Researcher: The target is a small metal-binding protein from Thermoplasmatales: MTYYFKCRDLGWDCSFEHHAEKREDLYPRIRIHFHYAHATNEISDEMMKKIDSVITEGERRDDLPI

The starting antibody Fv, with heavy (HC) and light (LC) chains each numbered sequentially, is: VH: QVQLQQSGPRLVRPSQTLSLTCAISGDSVSSSSVTWSWIRQSPSRGLEWLGRTFYRSSWLNDYAVSVKSRITVNPDTSRNQFTLQLNSVTPEDTALYYCARLEDLIGDQLDIYWGQGTLVTVSS VL: QSALTQPASVSGSPGQSITISCTGTSSDDVDLYAVTWYQQHPDKAPKVLLYYVSFRESGVSSRFSGSKSGNTASLTISGLQAEDQADYHCSSLAKNPPEVFGGGTKLTVL

Co-folded model of the target and the binder:
């Protein structure tokens, strides 16, 4: 099972994407990306709900490295 | 190629304002997803992050608590540069000052570019 | 007090492996996933070696590797060479200030 995050799914002009085998492994990289790209040292509870709403899971994409 | 070229005085007297400039080529100071920072290095403090400016639909800043009352980092879009102002300097502000550009890119790539460094001495 | 702690000095002989640690304090919310390692030779600006703990900057030798365990990130230099003699810095993200550096480590090659 692979979990996917695409920053553009938040409605932003941002090409960041990340995937992980476990859902909880996405958040450290998302947090770091927001710090560098979106000027957010802390992600608010409201923003975290948006992030959670756009995370998808399912079939492995054939072009993903493991 | 992105390049950062620093300029500014090498000697500043105590109580005055230290002002440095970082000129940008190969990128725009208003580029999204990029941050523009100042870092300094001294024997007593090592490397010390001071603050940043960046554009995300509006101009934003973050400053280190240790200098927050004295520091300003400003963009200059007309000259494609950004500046450091540090007020009320003391000899403890003597350091080698660097500007830097950081961009978090897709594919787990982080681009970090540093200016050449400017040694600033604070002395009477 | 720095939010990241490094040993002040480390030494090794040519051909050996050495490890430099970078430990976050428990009270600062330091995000060790964002650890960046820099090499600095005298009179030069810091040069990026690794970022995001273990990704090597383009052109950096595979003798440099990074890892993280618990609250400590580590830089390992294998096959130590004379030109590796330099200062090494770690940095990461924290809440306040949002970017932090360790105190630096002087590596001596004997």
């Amino acid at each position: 099972m692979t979990y996917y995050f695409k920053c553009r799914d938040l409605g932003w002009d941002c090409s960041f994407e990340h995937h992980a085998e476990k859902r909880e492994d996405l958040y450290p990289r998302i947090r770091i990306h927001f710090h560098y790209a979106h000027a957010t040292n802390e992600i608010s509870d409201e923003m975290m709900k948006k992030i959670d709403s756009v995370i998808t899971e399912g079939e492995r994409r054939d072009d993903l490295p493991i | 190629q992105v390049q950062l070229q620093q300029s500014g005085p090498r000697l500043v007297r105590p109580s005055q304002t230290l002002s440095l400039t970082c000129a940008i080529s190969g990128d725009s100071v208003s580029s999204s997803s990029v941050t523009w920072s100042w870092i300094r290095q001294s024997p007593s403090r090592g490397l010390e992050w001071l603050g940043r400016t960046f554009y995300r639909s509006s101009w934003l800043n973050d400053y280190a608590v240790s200098v927050k009352s004295r520091i300003t980092v400003n963009p200059d879009t007309s000259r494609n540069q950004f500046t450091l102002q540090l007020n009320s300097v003391t000899p403890e502000d003597t350091a080698l000052y660097y500007c830097a550009r950081l961009e978090d890119l897709i594919g787990d790539q982080l681009d970090i570019y540093w200016g050449q460094g400017t040694l600033v001495t604070v002395s009477s | 007090q720095s939010a990241l702690t490094q040993p002040a000095s480390v030494s090794g002989s040519p051909g050996q492996s050495i490890t430099i640690s970078c430990t976050g304090t428990s009270s600062d919310d330091v995000d060790l996933y964002a650890v960046t390692w820099y090499q600095q030779h005298p009179d030069k600006a810091p040069k990026v070696l690794l970022y995001y703990v273990s990704f090597r900057e383009s052109g950096v030798s595979s003798r440099f590797s990074g890892s993280k365990s618990g609250n400590t990130a580590s830089l390992t230099i294998s096959g130590l060479q004379a030109e590796d003699q330099a200062d090494y810095h770690c940095s990461s993200l924290a809440k306040n200030p949002p970017e932090v550096f360790g105190g630096g480590t002087k590596l001596t090659v004997l």

Modeller: Every structure and binding outcome here comes from computation rather than measurement.

Researcher: What does LC P98→L do in the first trial?

Modeller: Predicted binding is essentially unchanged, so the starting design stays as the reference. Leucine keeps the proline's contact with target H35 and also reaches target N41, without a clear benefit.

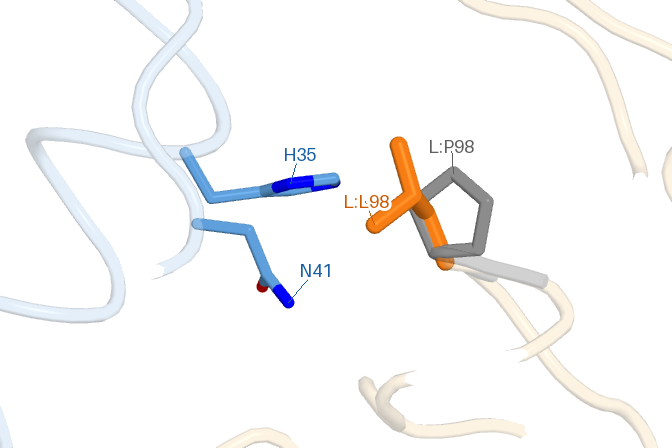
LC P98→L beside target H35 and N41, with the old side chain gray, the new one orange and target residues blue. Each close-up shows one of several predicted models, with close polar atoms joined by dashes; the text goes by what most predictions agree on, which may be fewer bonds.

Researcher: What about LC Y33→D, LC A34→G and LC P98→F together?

Modeller: That variant underperforms in silico. The original residues rest against target P28, I32 and H35, respectively. The variant cannot be placed reliably, so its contacts are unknown and no single substitution can be blamed.

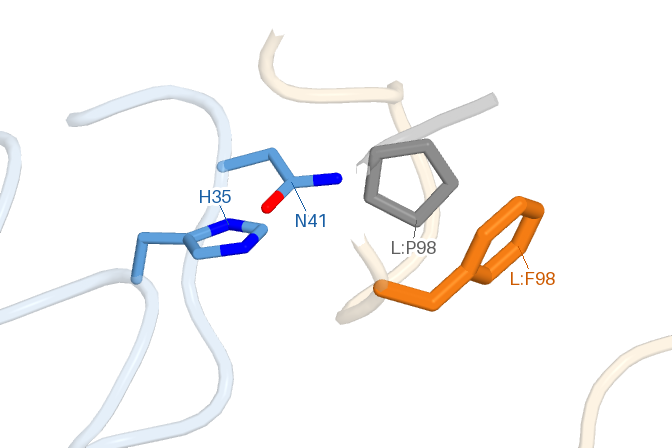
LC P98→F with target H35 and N41.

Researcher: And LC Y33→R alone?

Modeller: It is predicted to diminish binding. The tyrosine lies against target P28, whereas the arginine variant has no dependable pose. A positive charge may be unwelcome near target R31, though that is an inference.

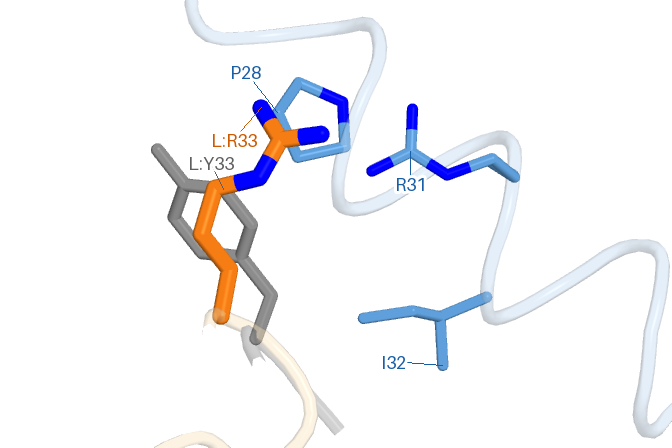
LC Y33→R, laid onto the reference's pose, with target P28, R31 and I32.

Researcher: How does HC F54→L fare with LC L93→I?

Modeller: The pair outperforms the reference in silico by a wide margin and replaces it. HC L54 meets target A37 and H38, where phenylalanine met A39. LC I93 covers target I32, H35 and Y36, as leucine did. Elsewhere, HC S32 and HC T35 gain hydrogen bonds to the target backbone at D13 and Y36, and HC R56 settles against target H38. The smaller HC L54 may let the heavy chain sit closer, but neither substitution is tested alone.

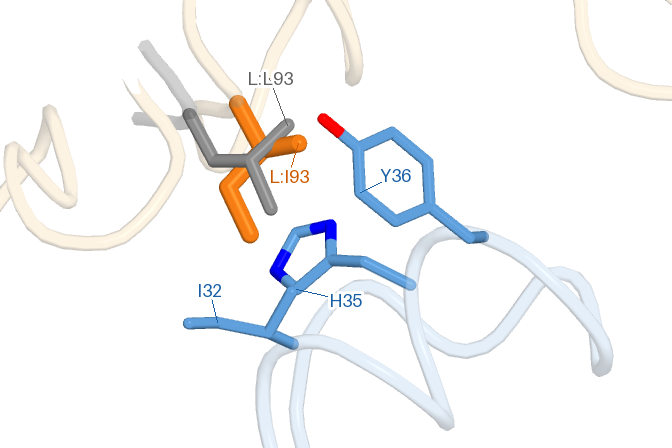
LC L93→I with target I32, H35 and Y36.

Researcher: From there, what happens with HC D104→H, LC I93→P and LC A94→S?

Modeller: Predicted binding is greatly diminished. HC H104 keeps the hydrogen bond to target H33 and adds contact with F16 and I32, but loses the aspartate's salt bridge to R29. LC P93 no longer reaches target I32, while LC S94 preserves the backbone bond to target H35. LC Y52 also loses its bond to target R29 and its contact with Y36. Leaving that arginine without these partners plausibly contributes.

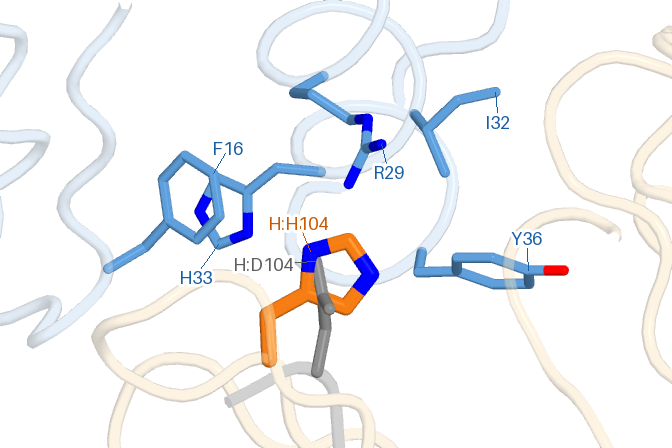
HC D104→H with target F16, R29, I32, H33 and Y36.

Researcher: Suppose HC L54→F is paired with HC L105→D?

Modeller: This underperforms the reference in silico. Phenylalanine shifts from target A37 and H38 back to A39, and the contacts gained earlier by HC S32, HC T35 and HC R56 disappear. HC position 105 only grazes target F16 and R29 with either side chain. That suggests leucine is the better fit at HC 54, although the added aspartate could also matter.

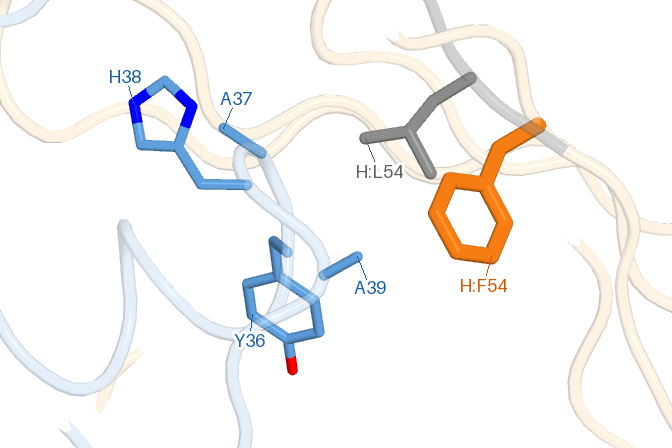
HC L54→F with target Y36, A37, H38 and A39.

Researcher: What comes of HC R52→T with LC D31→Q?

Modeller: They are predicted to diminish binding sharply. In the reference, HC R52 hydrogen-bonds to the backbone of target H35, and LC D31 leans on target I32. Threonine is probably too short to make the arginine's bond, but the variant's placement is too uncertain to confirm that.

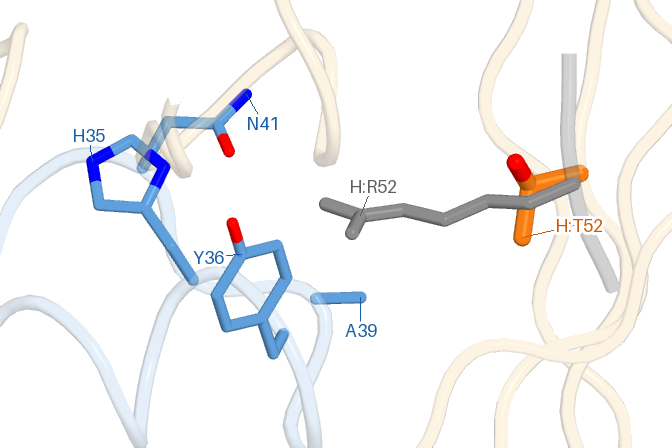
HC R52→T, laid onto the reference's pose, with target H35, Y36, A39 and N41.

Researcher: And HC R52→W with LC Y52→E?

Modeller: In silico, this trial underperforms badly. Tryptophan lies against target H35 and A39 without the arginine's backbone bond. Glutamate trades the tyrosine's hydrogen bond to target R29 for a salt bridge, but gives up contact with target Y36. HC S32 and HC T35 lose their bonds too. The new charge pair apparently cannot make up for these losses.

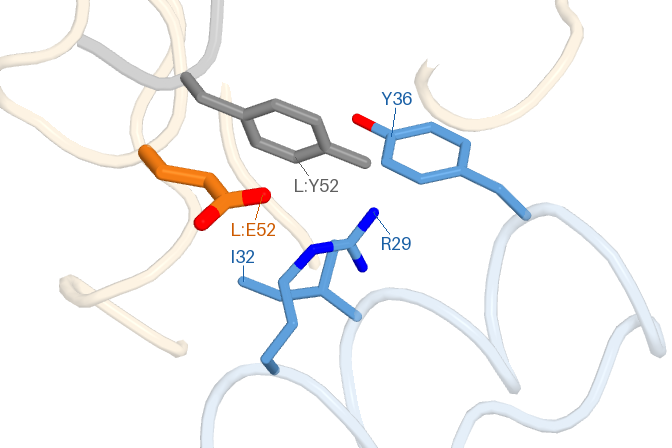
LC Y52→E with target R29, I32 and Y36.

Researcher: What does LC Y33→D do by itself?

Modeller: It comes out about level in silico and is not kept. In this reference the tyrosine sits against target I32, which aspartate only brushes, and the variant also loses HC I106's contact with target P65. The aromatic ring seems dispensable here.

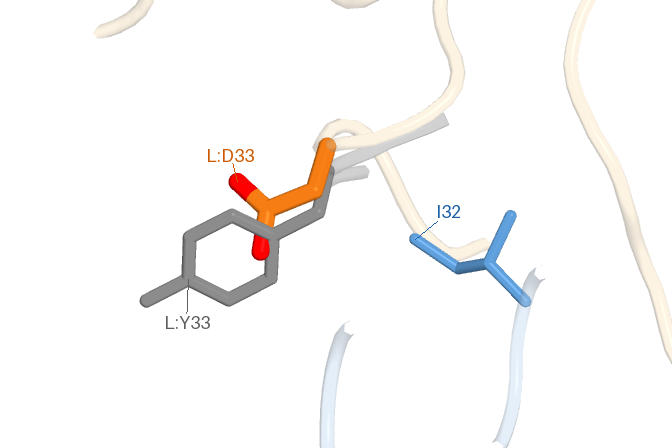
LC Y33→D with target I32.

Researcher: How about HC R56→V, HC D104→H and LC I93→Y?

Modeller: Together they diminish predicted binding. Valine still touches target H38 but cannot make the arginine's hydrogen bond to the backbone of target A37. Histidine again keeps the bond to target H33 while forfeiting the salt bridge to R29. LC Y93 meets the same target residues as isoleucine. The lost polar contacts are a likely cause, though the substitutions cannot be separated.

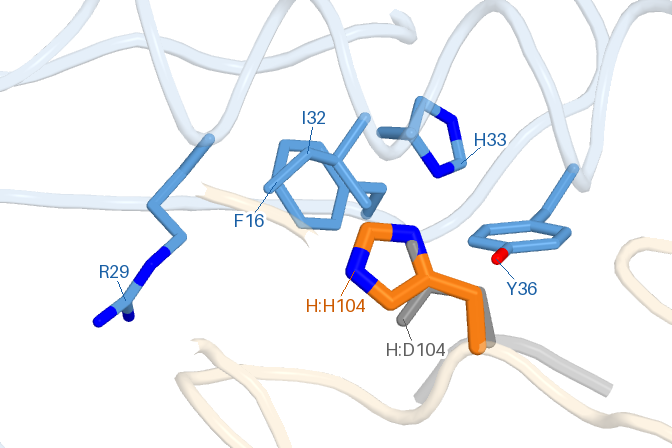
HC D104→H among target F16, R29, I32, H33 and Y36.

Researcher: What is the result for HC R52→Y, HC D104→W and LC K95→H?

Modeller: The variant heavily underperforms in silico. It removes the arginine that bonds to target H35 and the aspartate that engages target R29 and H33. LC K95 bonds to target N41 through its backbone, which histidine could in principle also do. With no trustworthy pose, it is only a guess that the bulky aromatics fit poorly.

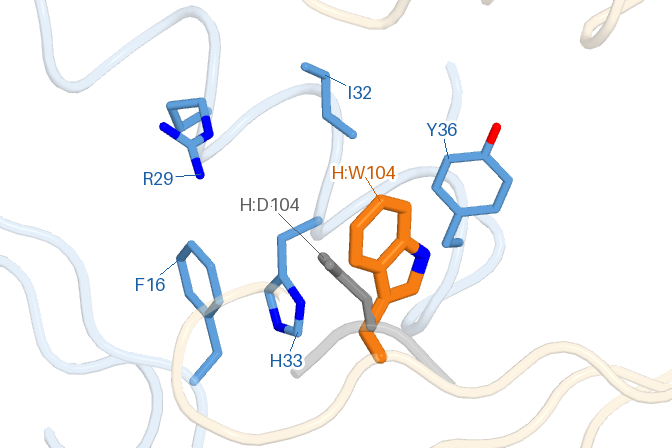
HC D104→W with target F16, R29, I32, H33 and Y36.

Researcher: And the single substitution HC L110→R?

Modeller: Binding is predicted to diminish. Leucine presses against target Y36, while arginine hardly reaches it, and LC Y52 loses contact with that ring as well. New contacts with target H35 from HC R52 and LC E99 do not compensate. This suggests that target Y36 prefers a nonpolar neighbour here.

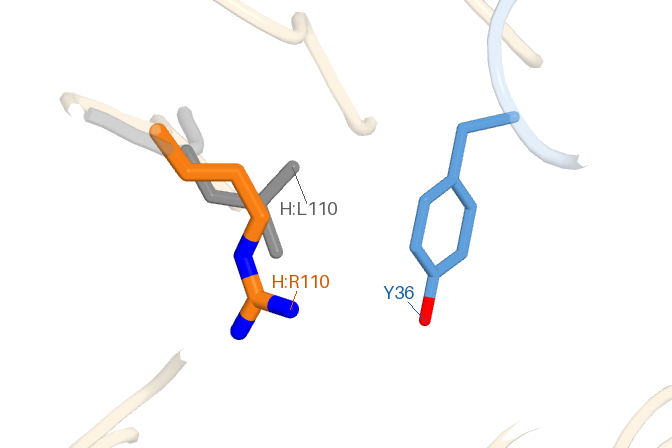
HC L110→R with target Y36.

Researcher: Where does HC R52→I with HC L60→Y land?

Modeller: It falls far short, underperforming the reference in silico. Isoleucine makes no lasting contact with the target, so the arginine's bond to target H35 is gone. Tyrosine only skims target A39, where leucine sat snugly. Every replacement of HC R52 fares poorly, which points to its importance, although each comes with other substitutions.

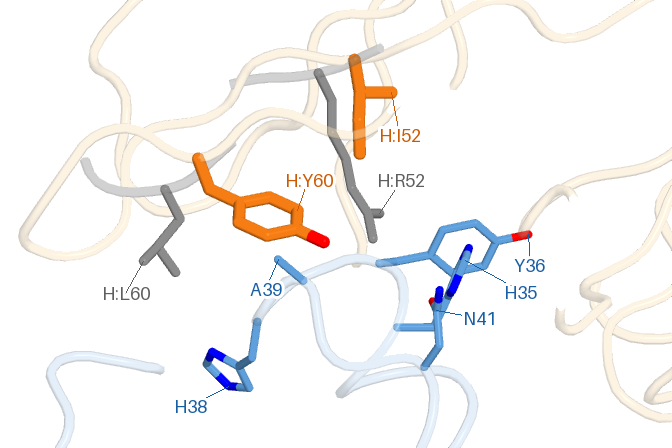
HC R52→I and HC L60→Y with target H35, Y36, H38, A39 and N41.

Researcher: What about HC L102→P, HC G107→S and LC A94→L?

Modeller: These are predicted to diminish binding severely. In the reference, HC L102 rests on target Y36, HC G107 just grazes target I66, and the LC A94 backbone bonds to target H35. Adding proline and removing glycine could distort the HC loop CDR-H3, but there is no reliable model of the complex to show it.

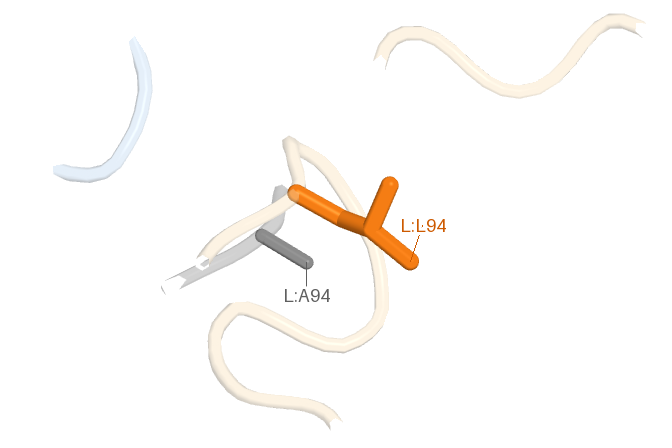
LC A94→L, with no target residue close enough to be drawn.

Researcher: How does HC D108→W do?

Modeller: It outperforms in silico and becomes the reference. The aspartate's salt bridge to target R29 gives way to a ring lying against target H18 and R29, along with a backbone-to-backbone hydrogen bond to target I66. A broad aromatic face suits histidine and arginine side chains, and HC D104 already offers that arginine a negative charge, which may make this aspartate expendable.

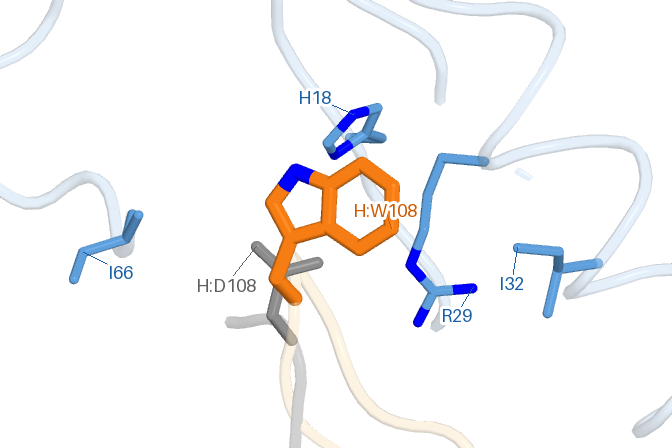
HC D108→W with target H18, R29, I32 and I66.

Researcher: And adding HC I106→T, LC Y33→L and LC P98→L to that?

Modeller: The combination is predicted to boost binding, and all three carry into the new reference. Threonine gives up the isoleucine's contacts with target F16 and P65, but stays against E17 and hydrogen-bonds to its backbone. LC L33 touches target I32 as well as P28. LC L98 keeps the backbone bond to target H35 and adds packing against H35 and N41. That substitution was neutral in the starting design, and the source of the gain here is unresolved.

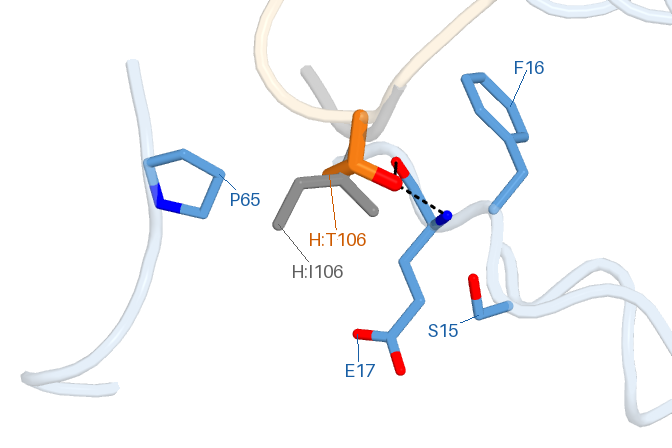
HC I106→T with target S15, F16, E17 and P65.

Researcher: What does LC F55→L change?

Modeller: Predicted binding holds steady, and the reference stands. Either side chain makes only glancing contact with target I66. Some heavy-chain contacts rearrange, with HC W108 gaining a bond to target H19 and leaving R29, to no clear net effect.

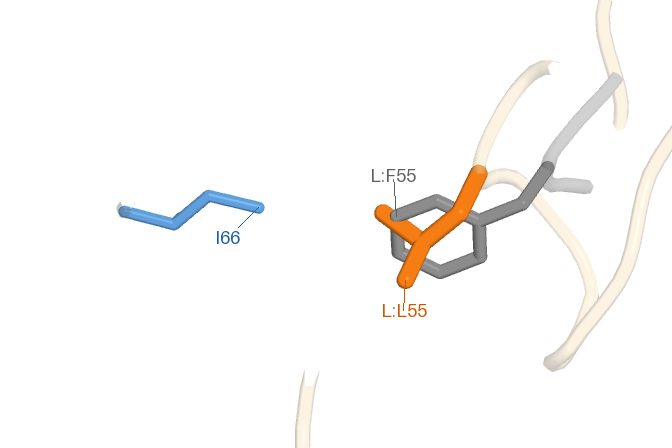
LC F55→L with target I66.

Researcher: What happens with HC L110→K, LC Y52→N and LC L98→F?

Modeller: This variant underperforms drastically in silico. In the reference, HC L110 and LC Y52 both contact target Y36, the tyrosine also engages target R29 and I32, and LC L98 lies against target H35 and N41. The new contacts cannot be modelled with confidence, but a cost from lysine would fit the earlier result for arginine at HC 110.

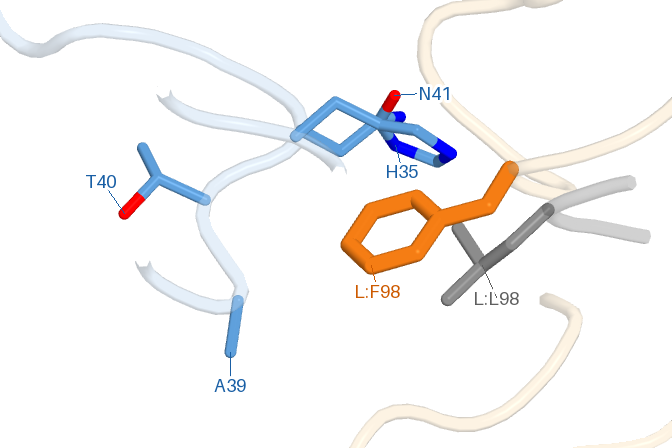
LC L98→F with target H35, A39, T40 and N41.

Researcher: Which design is best overall?

Modeller: The one carrying HC F54→L, HC I106→T, HC D108→W, LC Y33→L, LC L93→I and LC P98→L. It far outperforms the start in silico, and its interface is confidently predicted. Its sequence is: VH: QVQLQQSGPRLVRPSQTLSLTCAISGDSVSSSSVTWSWIRQSPSRGLEWLGRTLYRSSWLNDYAVSVKSRITVNPDTSRNQFTLQLNSVTPEDTALYYCARLEDLTGWQLDIYWGQGTLVTVSS VL: QSALTQPASVSGSPGQSITISCTGTSSDDVDLLAVTWYQQHPDKAPKVLLYYVSFRESGVSSRFSGSKSGNTASLTISGLQAEDQADYHCSSIAKNPLEVFGGGTKLTVL

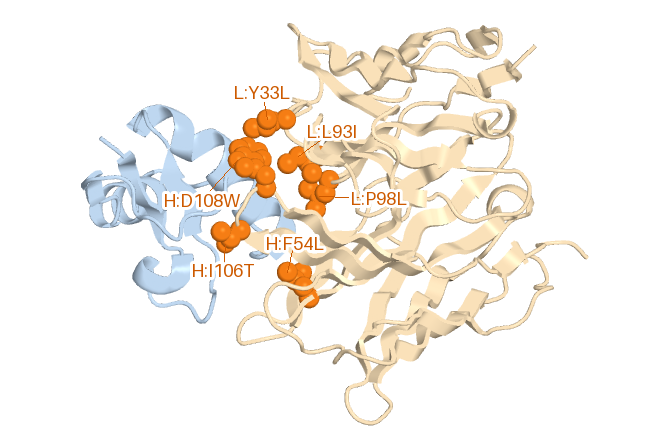
The whole final complex, with the target pale blue, the binder pale orange and side chains that differ from the start as orange spheres.

Researcher: So what does this target want from a binder?

Modeller: The predictions favor nonpolar cover over the target helix bearing I32, H35 and Y36. HC L102, HC L110 and LC I93 supply aliphatic side chains, and LC Y52 adds a ring that also hydrogen-bonds to target R29. Around that patch, they favor arginine at HC 52 to reach the backbone of target H35, aspartate at HC 104 for target R29 and H33, and tryptophan at HC 108 against target H18 and R29. Leucine at HC 54 and threonine at HC 106 also appear suitable. Of these preferences, only those at HC 108 and HC 110 rest on single substitutions.

LC 33 and LC 55 tolerate some change. The predictions argue against a positive charge at LC 33 or HC 110, against combinations that replace HC R52, HC D104 or LC Y52, and, less certainly, against proline at HC 102 or LC 93.